Interviewer: The target is a metal ABC transporter ATPase from Burkholderia: MGIWMQIAYFGFAGSTQLEAEASIHLMSLEQFSTHLAGCHLAIEAMDASTRQPRYDVRLDLIMRNGEFRPVPHMTGADPMDALERAFDLAERQLATTAGTGTHENRR

The starting binder is a nanobody, numbered sequentially rather than by an antibody scheme: DVQLQASGGGSVQAGGSLRLSCVASQNINTNKPSGWYRQVPGSQRERVALIAGDMTASAGSVEGRFTISRDNAKNSIYLQMNNLKPEDSAVYYCRANLGEYYWGQGTQVTVSS

Co-folded model of the target and the binder:
């Protein structure tokens, strides 16, 4: 895989399962490796002292040309769901930028 | 229109094994996550195991006991479940990307003590 990832956790220790799932979802971005250099993934447990913490997932894309492209934050009670949604949005954003096809001619 | 067909569930005693199969109607996008989820009545569907490329990830509750695999020639994803426990009882669903994401119809796994 030619795309690097740096992961940071705030308000909790993370887990090997969370890191494995992040790596799984990073595979969805491999198709953009000629333009995408890497990403910064930050996962924050909000209100970690409660019985039902929520998580905020931030995903910042680092393009090979130096451009910084933050993905809108994803939140939820399940950090795995929020993680998946963040990478899905990143993929859609990259596909729109990388796929500068002609404006649709009706189709 | 069944795009993913899950099978292989059944009843086993604790400590037993089952192998679930999920057959897709077309090629599975191997760069997208595919995997297995499970659900008991009244609960949210939980992630069990995922595969993308040559990488896999499993829920902590099944690590070391369940192994996910994929056979691209057969458009199939498998879950080998060993050392089954009563808390593994659930309906198991597969999910895969065939251009879009689809869910299988589910297969019941029941583990008796």
């Amino acid at each position: 895989m030619g795309i690097w990832m740096q992961i940071a956790y705030f308000g909790f220790a993370g887990s090997t399962q969370l890191e494995a799932e992040a790596s799984i979802h990073l595979m969805s971005l491999e198709q953009f490796s000629t333009h995408l250099a890497g990403c910064h993934l930050a996962i924050e447990a909000m209100d970690a002292s409660t019985r039902q913490p929520r998580y905020d997932v931030r995903l910042d894309l680092i393009m090979r040309n130096g451009e910084f492209r933050p993905v809108p934050h994803m939140t939820g009670a399940d950090p795995m769901d929020a993680l998946e949604r963040a990478f899905d949005l990143a993929e859609r954003q990259l596909a729109t930028t990388a796929g500068t096809g002609t404006h649709e001619n009706r189709r | 229109d069944v795009q993913l067909q899950a099978s292989g569930g059944g009843s086993v005693q604790a400590g037993g094994s089952l192998r679930l199969s999920c057959v897709a109607s077309q090629n599975i996008n191997t760069n997208k996550p595919s995997g297995w989820y499970r659900q008991v009545p009244g609960s949210q569907r939980e992630r069990v195991a995922l595969i993308a490329g040559d990488m896999t990830a499993s829920a902590g509750s099944v690590e070391g006991r369940f192994t996910i695999s994929r056979d691209n020639a057969k458009n199939s994803i498998y879950l080998q479940m060993n050392n089954l426990k009563p808390e593994d009882s659930a309906v198991y669903y597969c999910r895969a990307n065939l251009g879009e994401y689809y869910w299988g119809q589910g297969t019941q796994v029941t583990v008796s003590s």

Designer: All structures and binding outcomes here are computed predictions, not measurements.

Interviewer: The first variant makes N31->Q in CDR1 and A52->R in CDR2. N31 forms a backbone-to-backbone hydrogen bond with target S28, and A52 rests against target I24 and M27. What is the verdict?

Designer: Strongly detrimental, by prediction. The binder no longer has a reliable placement. A long, charged arginine probably fits badly where alanine meets two hydrophobic side chains, though either mutation could be responsible.

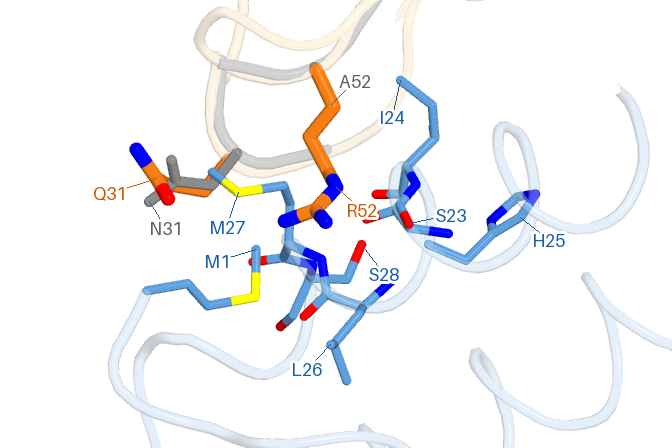
A52->R and N31->Q near target I24, M27 and S28, with old side chains gray, new ones orange and target residues blue. Dashes in these pictures mark polar contacts in a single prediction; the description keeps to bonds found in a majority of the models.

Interviewer: Binder K32 touches target S28 and forms a salt bridge with E91, while L50, in CDR2, lies against target E21 and I24. With K32->G and L50->V, would binding suffer?

Designer: Yes, predicted binding suffers badly, and no clear binding mode emerges. Glycine removes the charge that pairs with target E91, and valine shortens the reach toward I24. Both may matter.

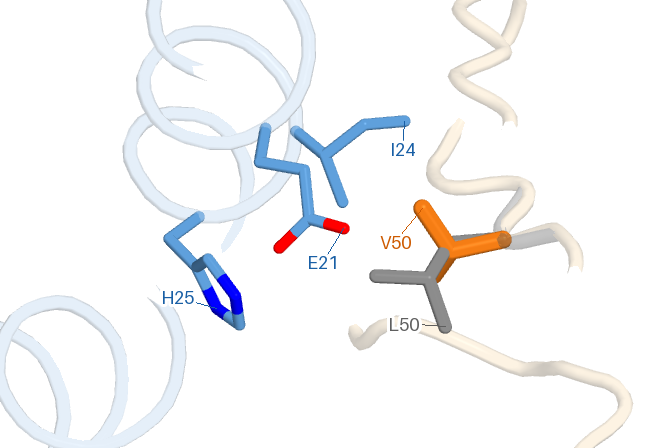
L50->V beside target E21, I24 and H25.

Interviewer: Take N31->L with M55->W. N31 has its backbone bond to target S28, and M55, in CDR2, covers target S23, I24 and M27. Is binding unchanged?

Designer: No, predicted binding falls sharply, leaving the complex uncertain. Tryptophan's rigid rings may be too bulky to replace a flexible methionine against this helix, but their effect can't be separated from the leucine's.

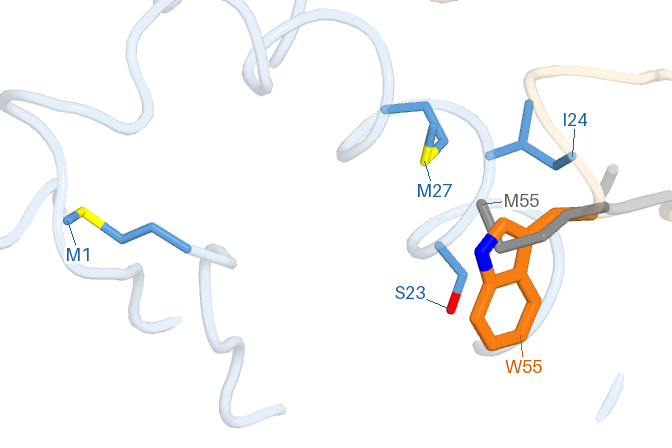
M55->W beside target S23, I24 and M27.

Interviewer: K32->R changes the lysine contacting target S28 and E91, and T56->P changes a CDR2 residue that only grazes target A20 and I24. Does the pair disrupt association?

Designer: Yes, modelled association is severely disrupted, with no dependable docking. Arginine keeps the charge but changes its geometry, while proline restricts the backbone and could distort CDR2.

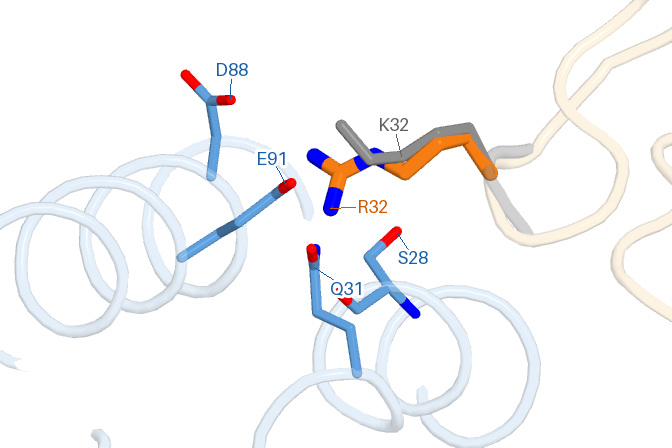
K32->R among target S28, Q31, D88 and E91.

Interviewer: G53, in CDR2, hardly reaches target M27, and R95, in CDR3, forms a salt bridge with target E84. Do G53->S and R95->S sacrifice binding strength?

Designer: Yes, much of the predicted strength goes, along with any settled placement. Serine cannot replace that salt bridge, which is a plausible cause, although the loop may also need glycine's flexibility.

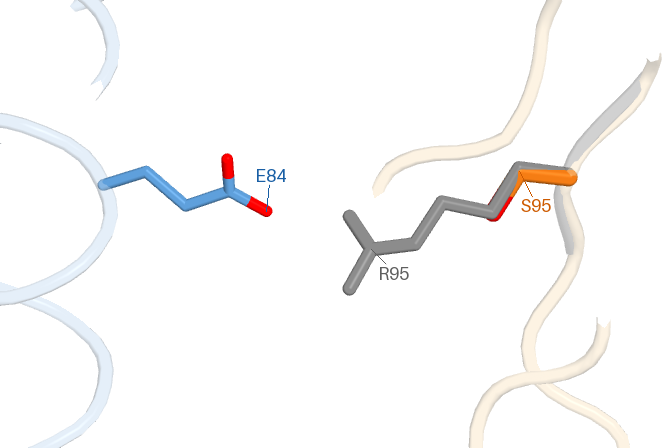
R95->S with target E84.

Interviewer: A57, in CDR2, sits against target A20 and E21. What is the verdict on A57->M alone?

Designer: Heavily detrimental in the prediction. There is no trustworthy complex to inspect, so I can only infer that this reference has trouble accommodating the longer side chain.

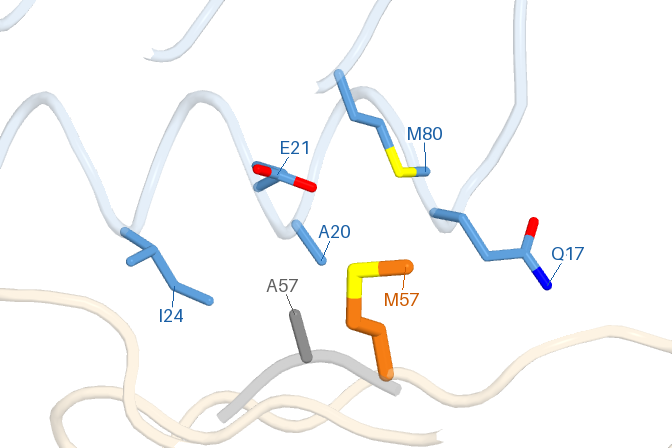
A57->M near target A20, E21, I24 and M80.

Interviewer: K32->W and R95->Q replace the lysine at target S28 and E91 and the arginine at target E84. Would binding suffer?

Designer: Yes, it is expected to suffer greatly, and the binder finds no convincing position. Removing two positive charges that face glutamates probably spoils the match to this acidic surface.

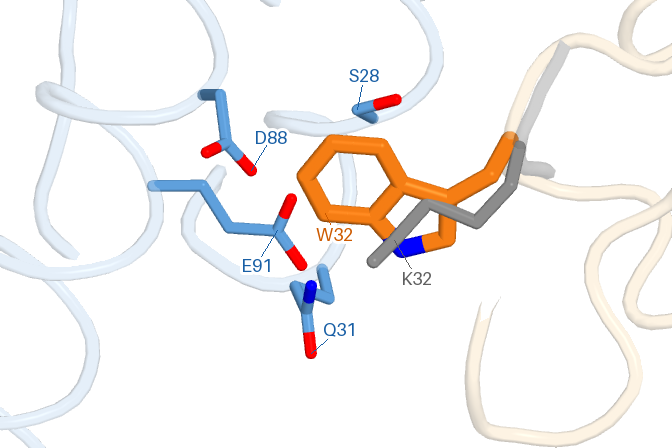
K32->W among target S28, Q31, D88 and E91.

Interviewer: M55->K replaces the methionine lying over target S23, I24 and M27. Does that leave binding unchanged?

Designer: No, predicted binding goes up, and this variant becomes the reference. K55 keeps only the contact with target M27, and binder L50 loses its contact with target E21, so the contacts don't explain the gain. Perhaps lysine's flexible carbon chain serves for packing while its charge suits a generally acidic site.

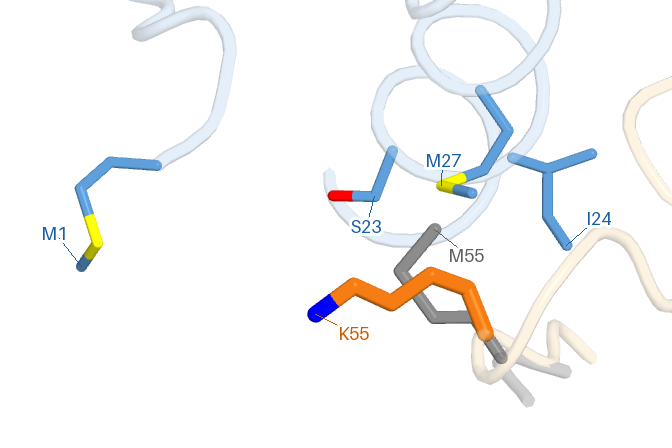
M55->K beside target S23, I24 and M27.

Interviewer: Binder L50 now leans on target I24 alone. Does L50->M disrupt association?

Designer: Yes, computed association weakens, so leucine stays. M50 still meets target I24, and binder K32 gains packing against target E91, so no missing contact accounts for it. Branched leucine may simply fit better than the more mobile methionine.

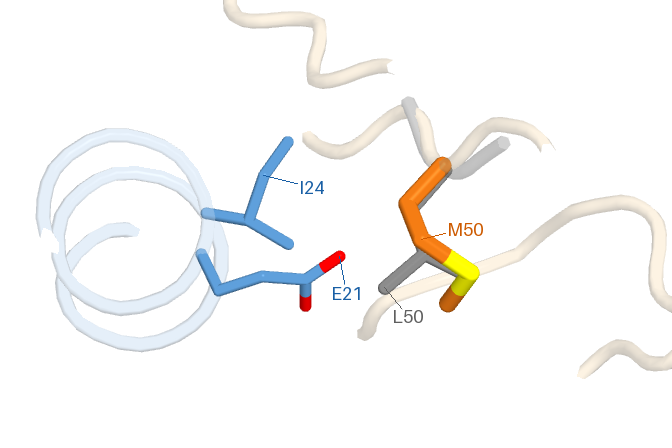
L50->M beside target E21 and I24.

Interviewer: R95->I changes only the arginine paired with target E84. Does it sacrifice strength?

Designer: Yes, predicted strength drops steeply, and the docking becomes unreliable. This isolates position 95 as important. Isoleucine offers a carboxylate neither charge nor side-chain hydrogen bonds, so the lost salt bridge is the likely reason.

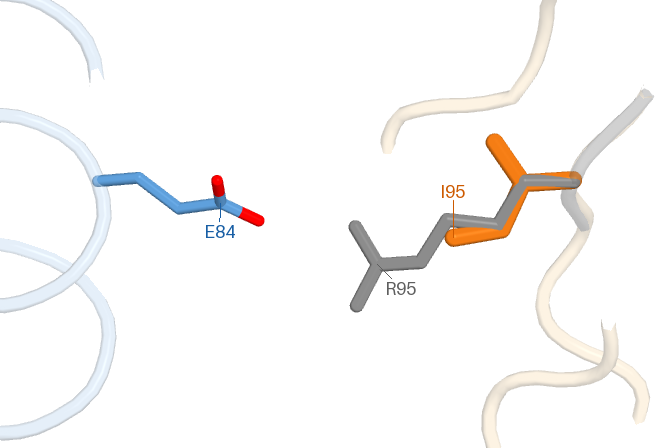
R95->I with target E84.

Interviewer: N31 hydrogen-bonds through its backbone to target S28, and S58, in CDR2, just brushes target Q17. What is the verdict on N31->M with S58->Y?

Designer: Beneficial, as modelled, and both enter the reference. M31 keeps the backbone bonds and adds packing against target M27 and E30, while Y58 still only brushes Q17. Binder K55 also picks up target S23, and binder A57 picks up target I24. Methionine's added nonpolar contact is an appealing explanation, but neither mutation is tested alone.

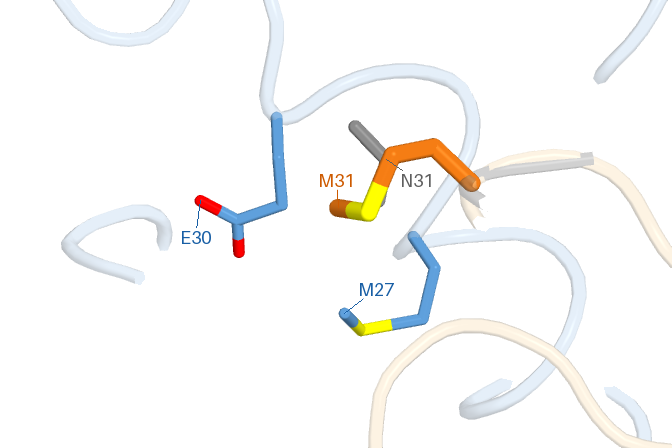
N31->M beside target M27 and E30.

Interviewer: Binder A52 touches target I24 and M27, and binder A57 touches target A20 and I24. If A52->P and A57->M were made, would binding suffer?

Designer: Yes, predicted binding is far weaker, with no well-defined complex. Proline removes a backbone hydrogen-bond donor and could bend CDR2 away from the helix. The methionine may contribute too.

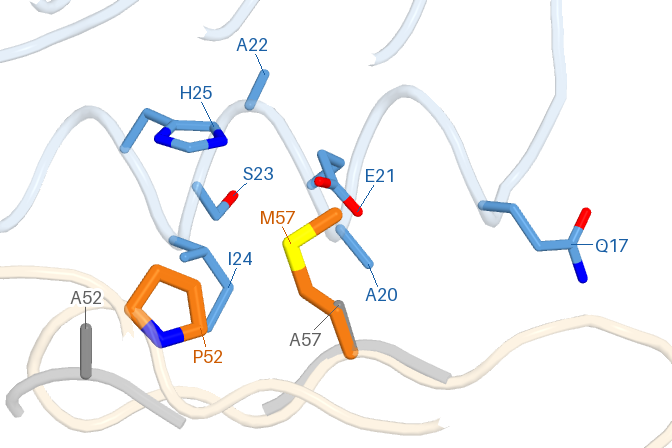
A57->M and A52->P along target Q17, A20, E21 and I24.

Interviewer: Consider M31->H and L50->W. M31 contacts target M27, S28 and E30, and L50 contacts target I24. Does binding stay the same?

Designer: No, computed binding goes down a long way, and the binder's position is unresolved. Tryptophan may crowd target I24, and the more polar histidine may be a poor substitute against M27.

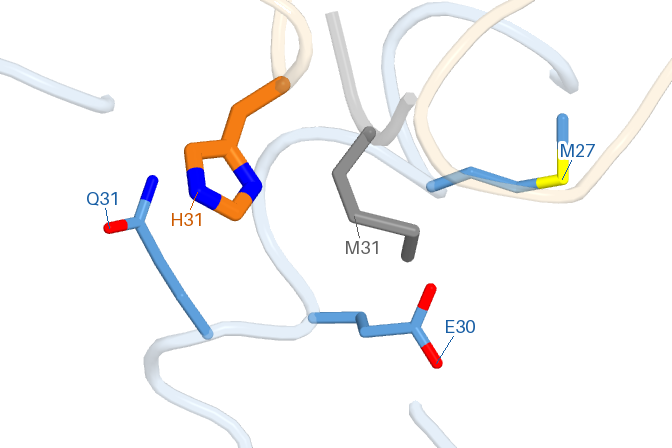
M31->H beside target M27, E30 and Q31.

Interviewer: A57->L alters the alanine against target A20 and I24, and R95->Y alters the partner of target E84. Do they disrupt association?

Designer: Yes, severely in the prediction, which yields no credible arrangement. Every variant lacking R95 has fared this way, so the missing charge could be enough. Leucine's own effect remains unknown.

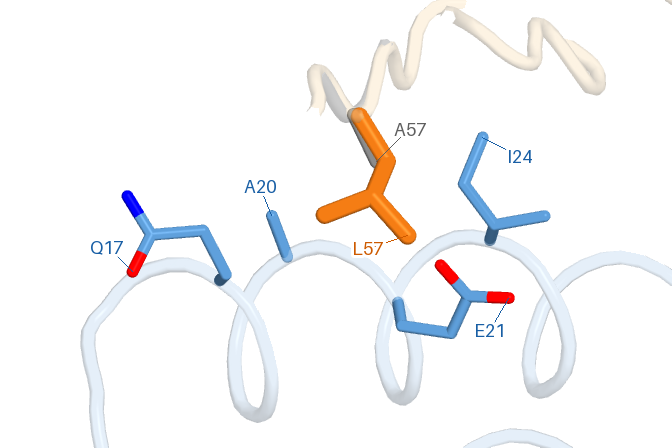
A57->L near target Q17, A20, E21 and I24.

Interviewer: Does A57->Y, at that same contact with target A20 and I24, sacrifice strength?

Designer: Yes, predicted strength declines. Y57 reaches target Q17, A20, E21 and I24, but the binder's framework residue E63 loses its hydrogen bond to Q17. The ring may displace a useful polar interaction, so touching more of the target need not help.

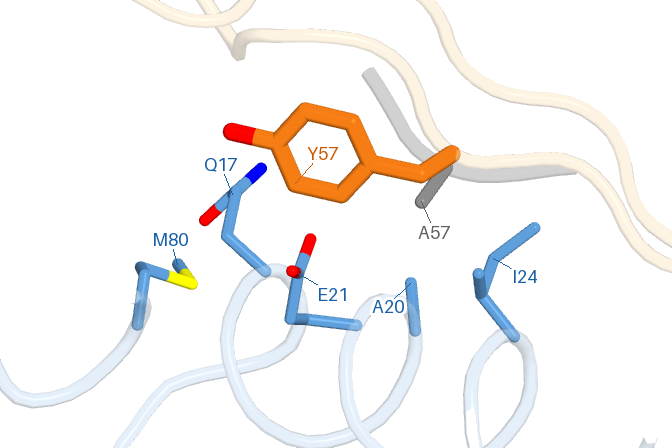
A57->Y near target Q17, A20, E21 and I24.

Interviewer: N29, in CDR1, has no consistent target contact, and A57 still meets target A20 and I24. What is the verdict on N29->P with A57->M?

Designer: Beneficial by prediction, making this the new reference. P29 makes no lasting contact either, while M57 spans target A20 and M80. Framework R47 gains packing against target E21 and a hydrogen bond to the backbone of M80. Binder Y101 now meets target E84, and binder K32 leaves target S28.

Methionine at 57 is harmful alone in the starting design, so context appears to matter. Proline might steady CDR1, or the mutations already adopted might make room for methionine. These variants don't distinguish the two.

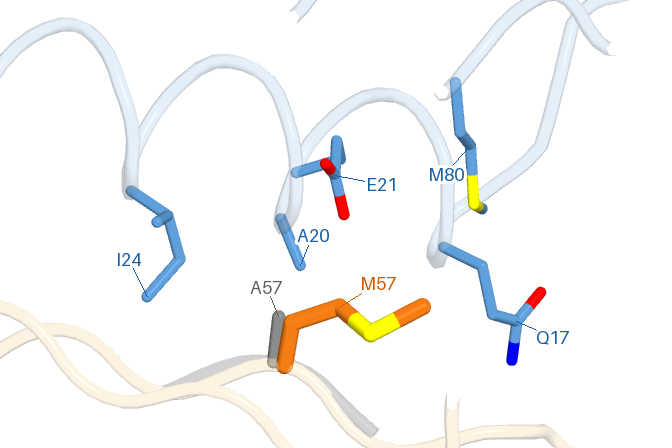
A57->M near target A20, E21, I24 and M80.

Interviewer: Binder K32 retains its salt bridge to target E91. With K32->V, would binding suffer?

Designer: Yes, modelled binding suffers greatly, and no secure placement remains. Short, uncharged valine cannot pair with glutamate. The earlier arginine variant also does poorly, so lysine's shape may count alongside its charge, though T56->P clouds that comparison.

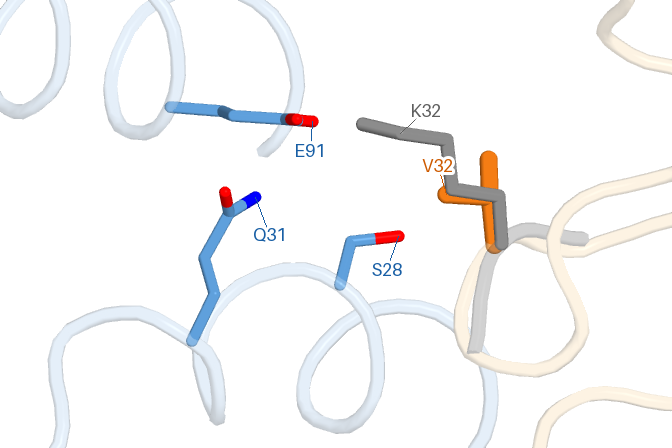
K32->V among target S28, Q31 and E91.

Interviewer: D54, in CDR2, skims target M27, and Y101, in CDR3, rests against target E84. Do D54->M and Y101->F leave binding unchanged?

Designer: No, predicted binding goes down, and the reference stands. M54 has no persistent target contact. F101 still lies against target E84, but binder R47 loses a salt bridge to that glutamate. Tyrosine's hydroxyl may help organize this polar cluster, or replacing the aspartate may shift CDR2.

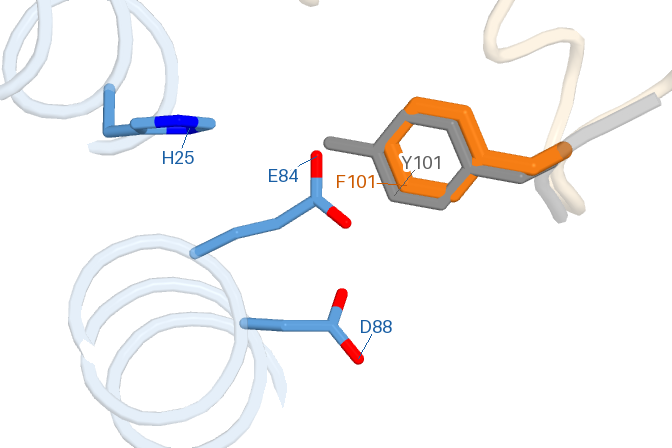
Y101->F near target H25, E84 and D88.

Interviewer: Which design comes out best overall?

Designer: The one carrying N29->P, N31->M, M55->K, A57->M and S58->Y. Its predicted binding is far better than the starting design's, and its interface is modelled with confidence. Its sequence is: DVQLQASGGGSVQAGGSLRLSCVASQNIPTMKPSGWYRQVPGSQRERVALIAGDKTMYAGSVEGRFTISRDNAKNSIYLQMNNLKPEDSAVYYCRANLGEYYWGQGTQVTVSS

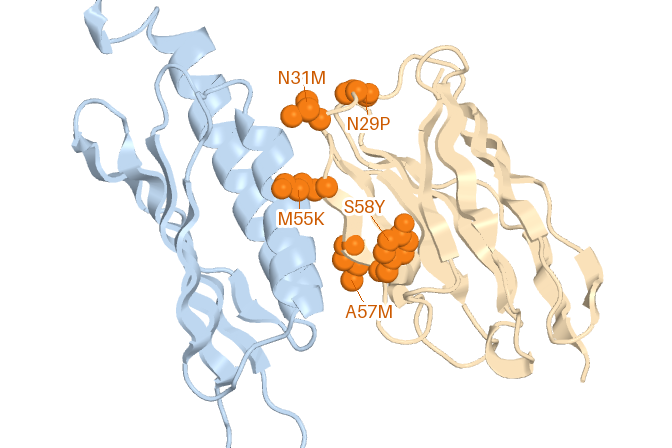
The whole final complex, with the target pale blue, the binder pale orange and side chains that differ from the start as orange spheres.

Interviewer: What does this target want from a binder?

Designer: The predictions favor positive side chains facing its acidic residues: lysine at binder position 32 for target E91, and arginine at 95 for target E84, with Y101 alongside. Framework R47 pairs with target E21, D78, D81 and E84, although no variant tests its importance.

They also favor closely fitted packing along the target helix that carries A20, I24 and M27. Binder P33, L50 and A52 supply compact nonpolar surfaces around target I24. Flexible chains suit the neighboring positions: methionine at 31, whose backbone bonds to target S28, and lysine at 55, over target S23 and M27. Methionine at 57 reaches target M80, but is favored only in the company of the other adopted mutations.

The predictions argue against removing the charge at 32 or 95, exchanging L50 for methionine, or putting tyrosine at 57. More tentatively, because the evidence comes from paired mutations, they discourage tryptophan at 50 or 55, arginine at 52, and proline at 52 or 56.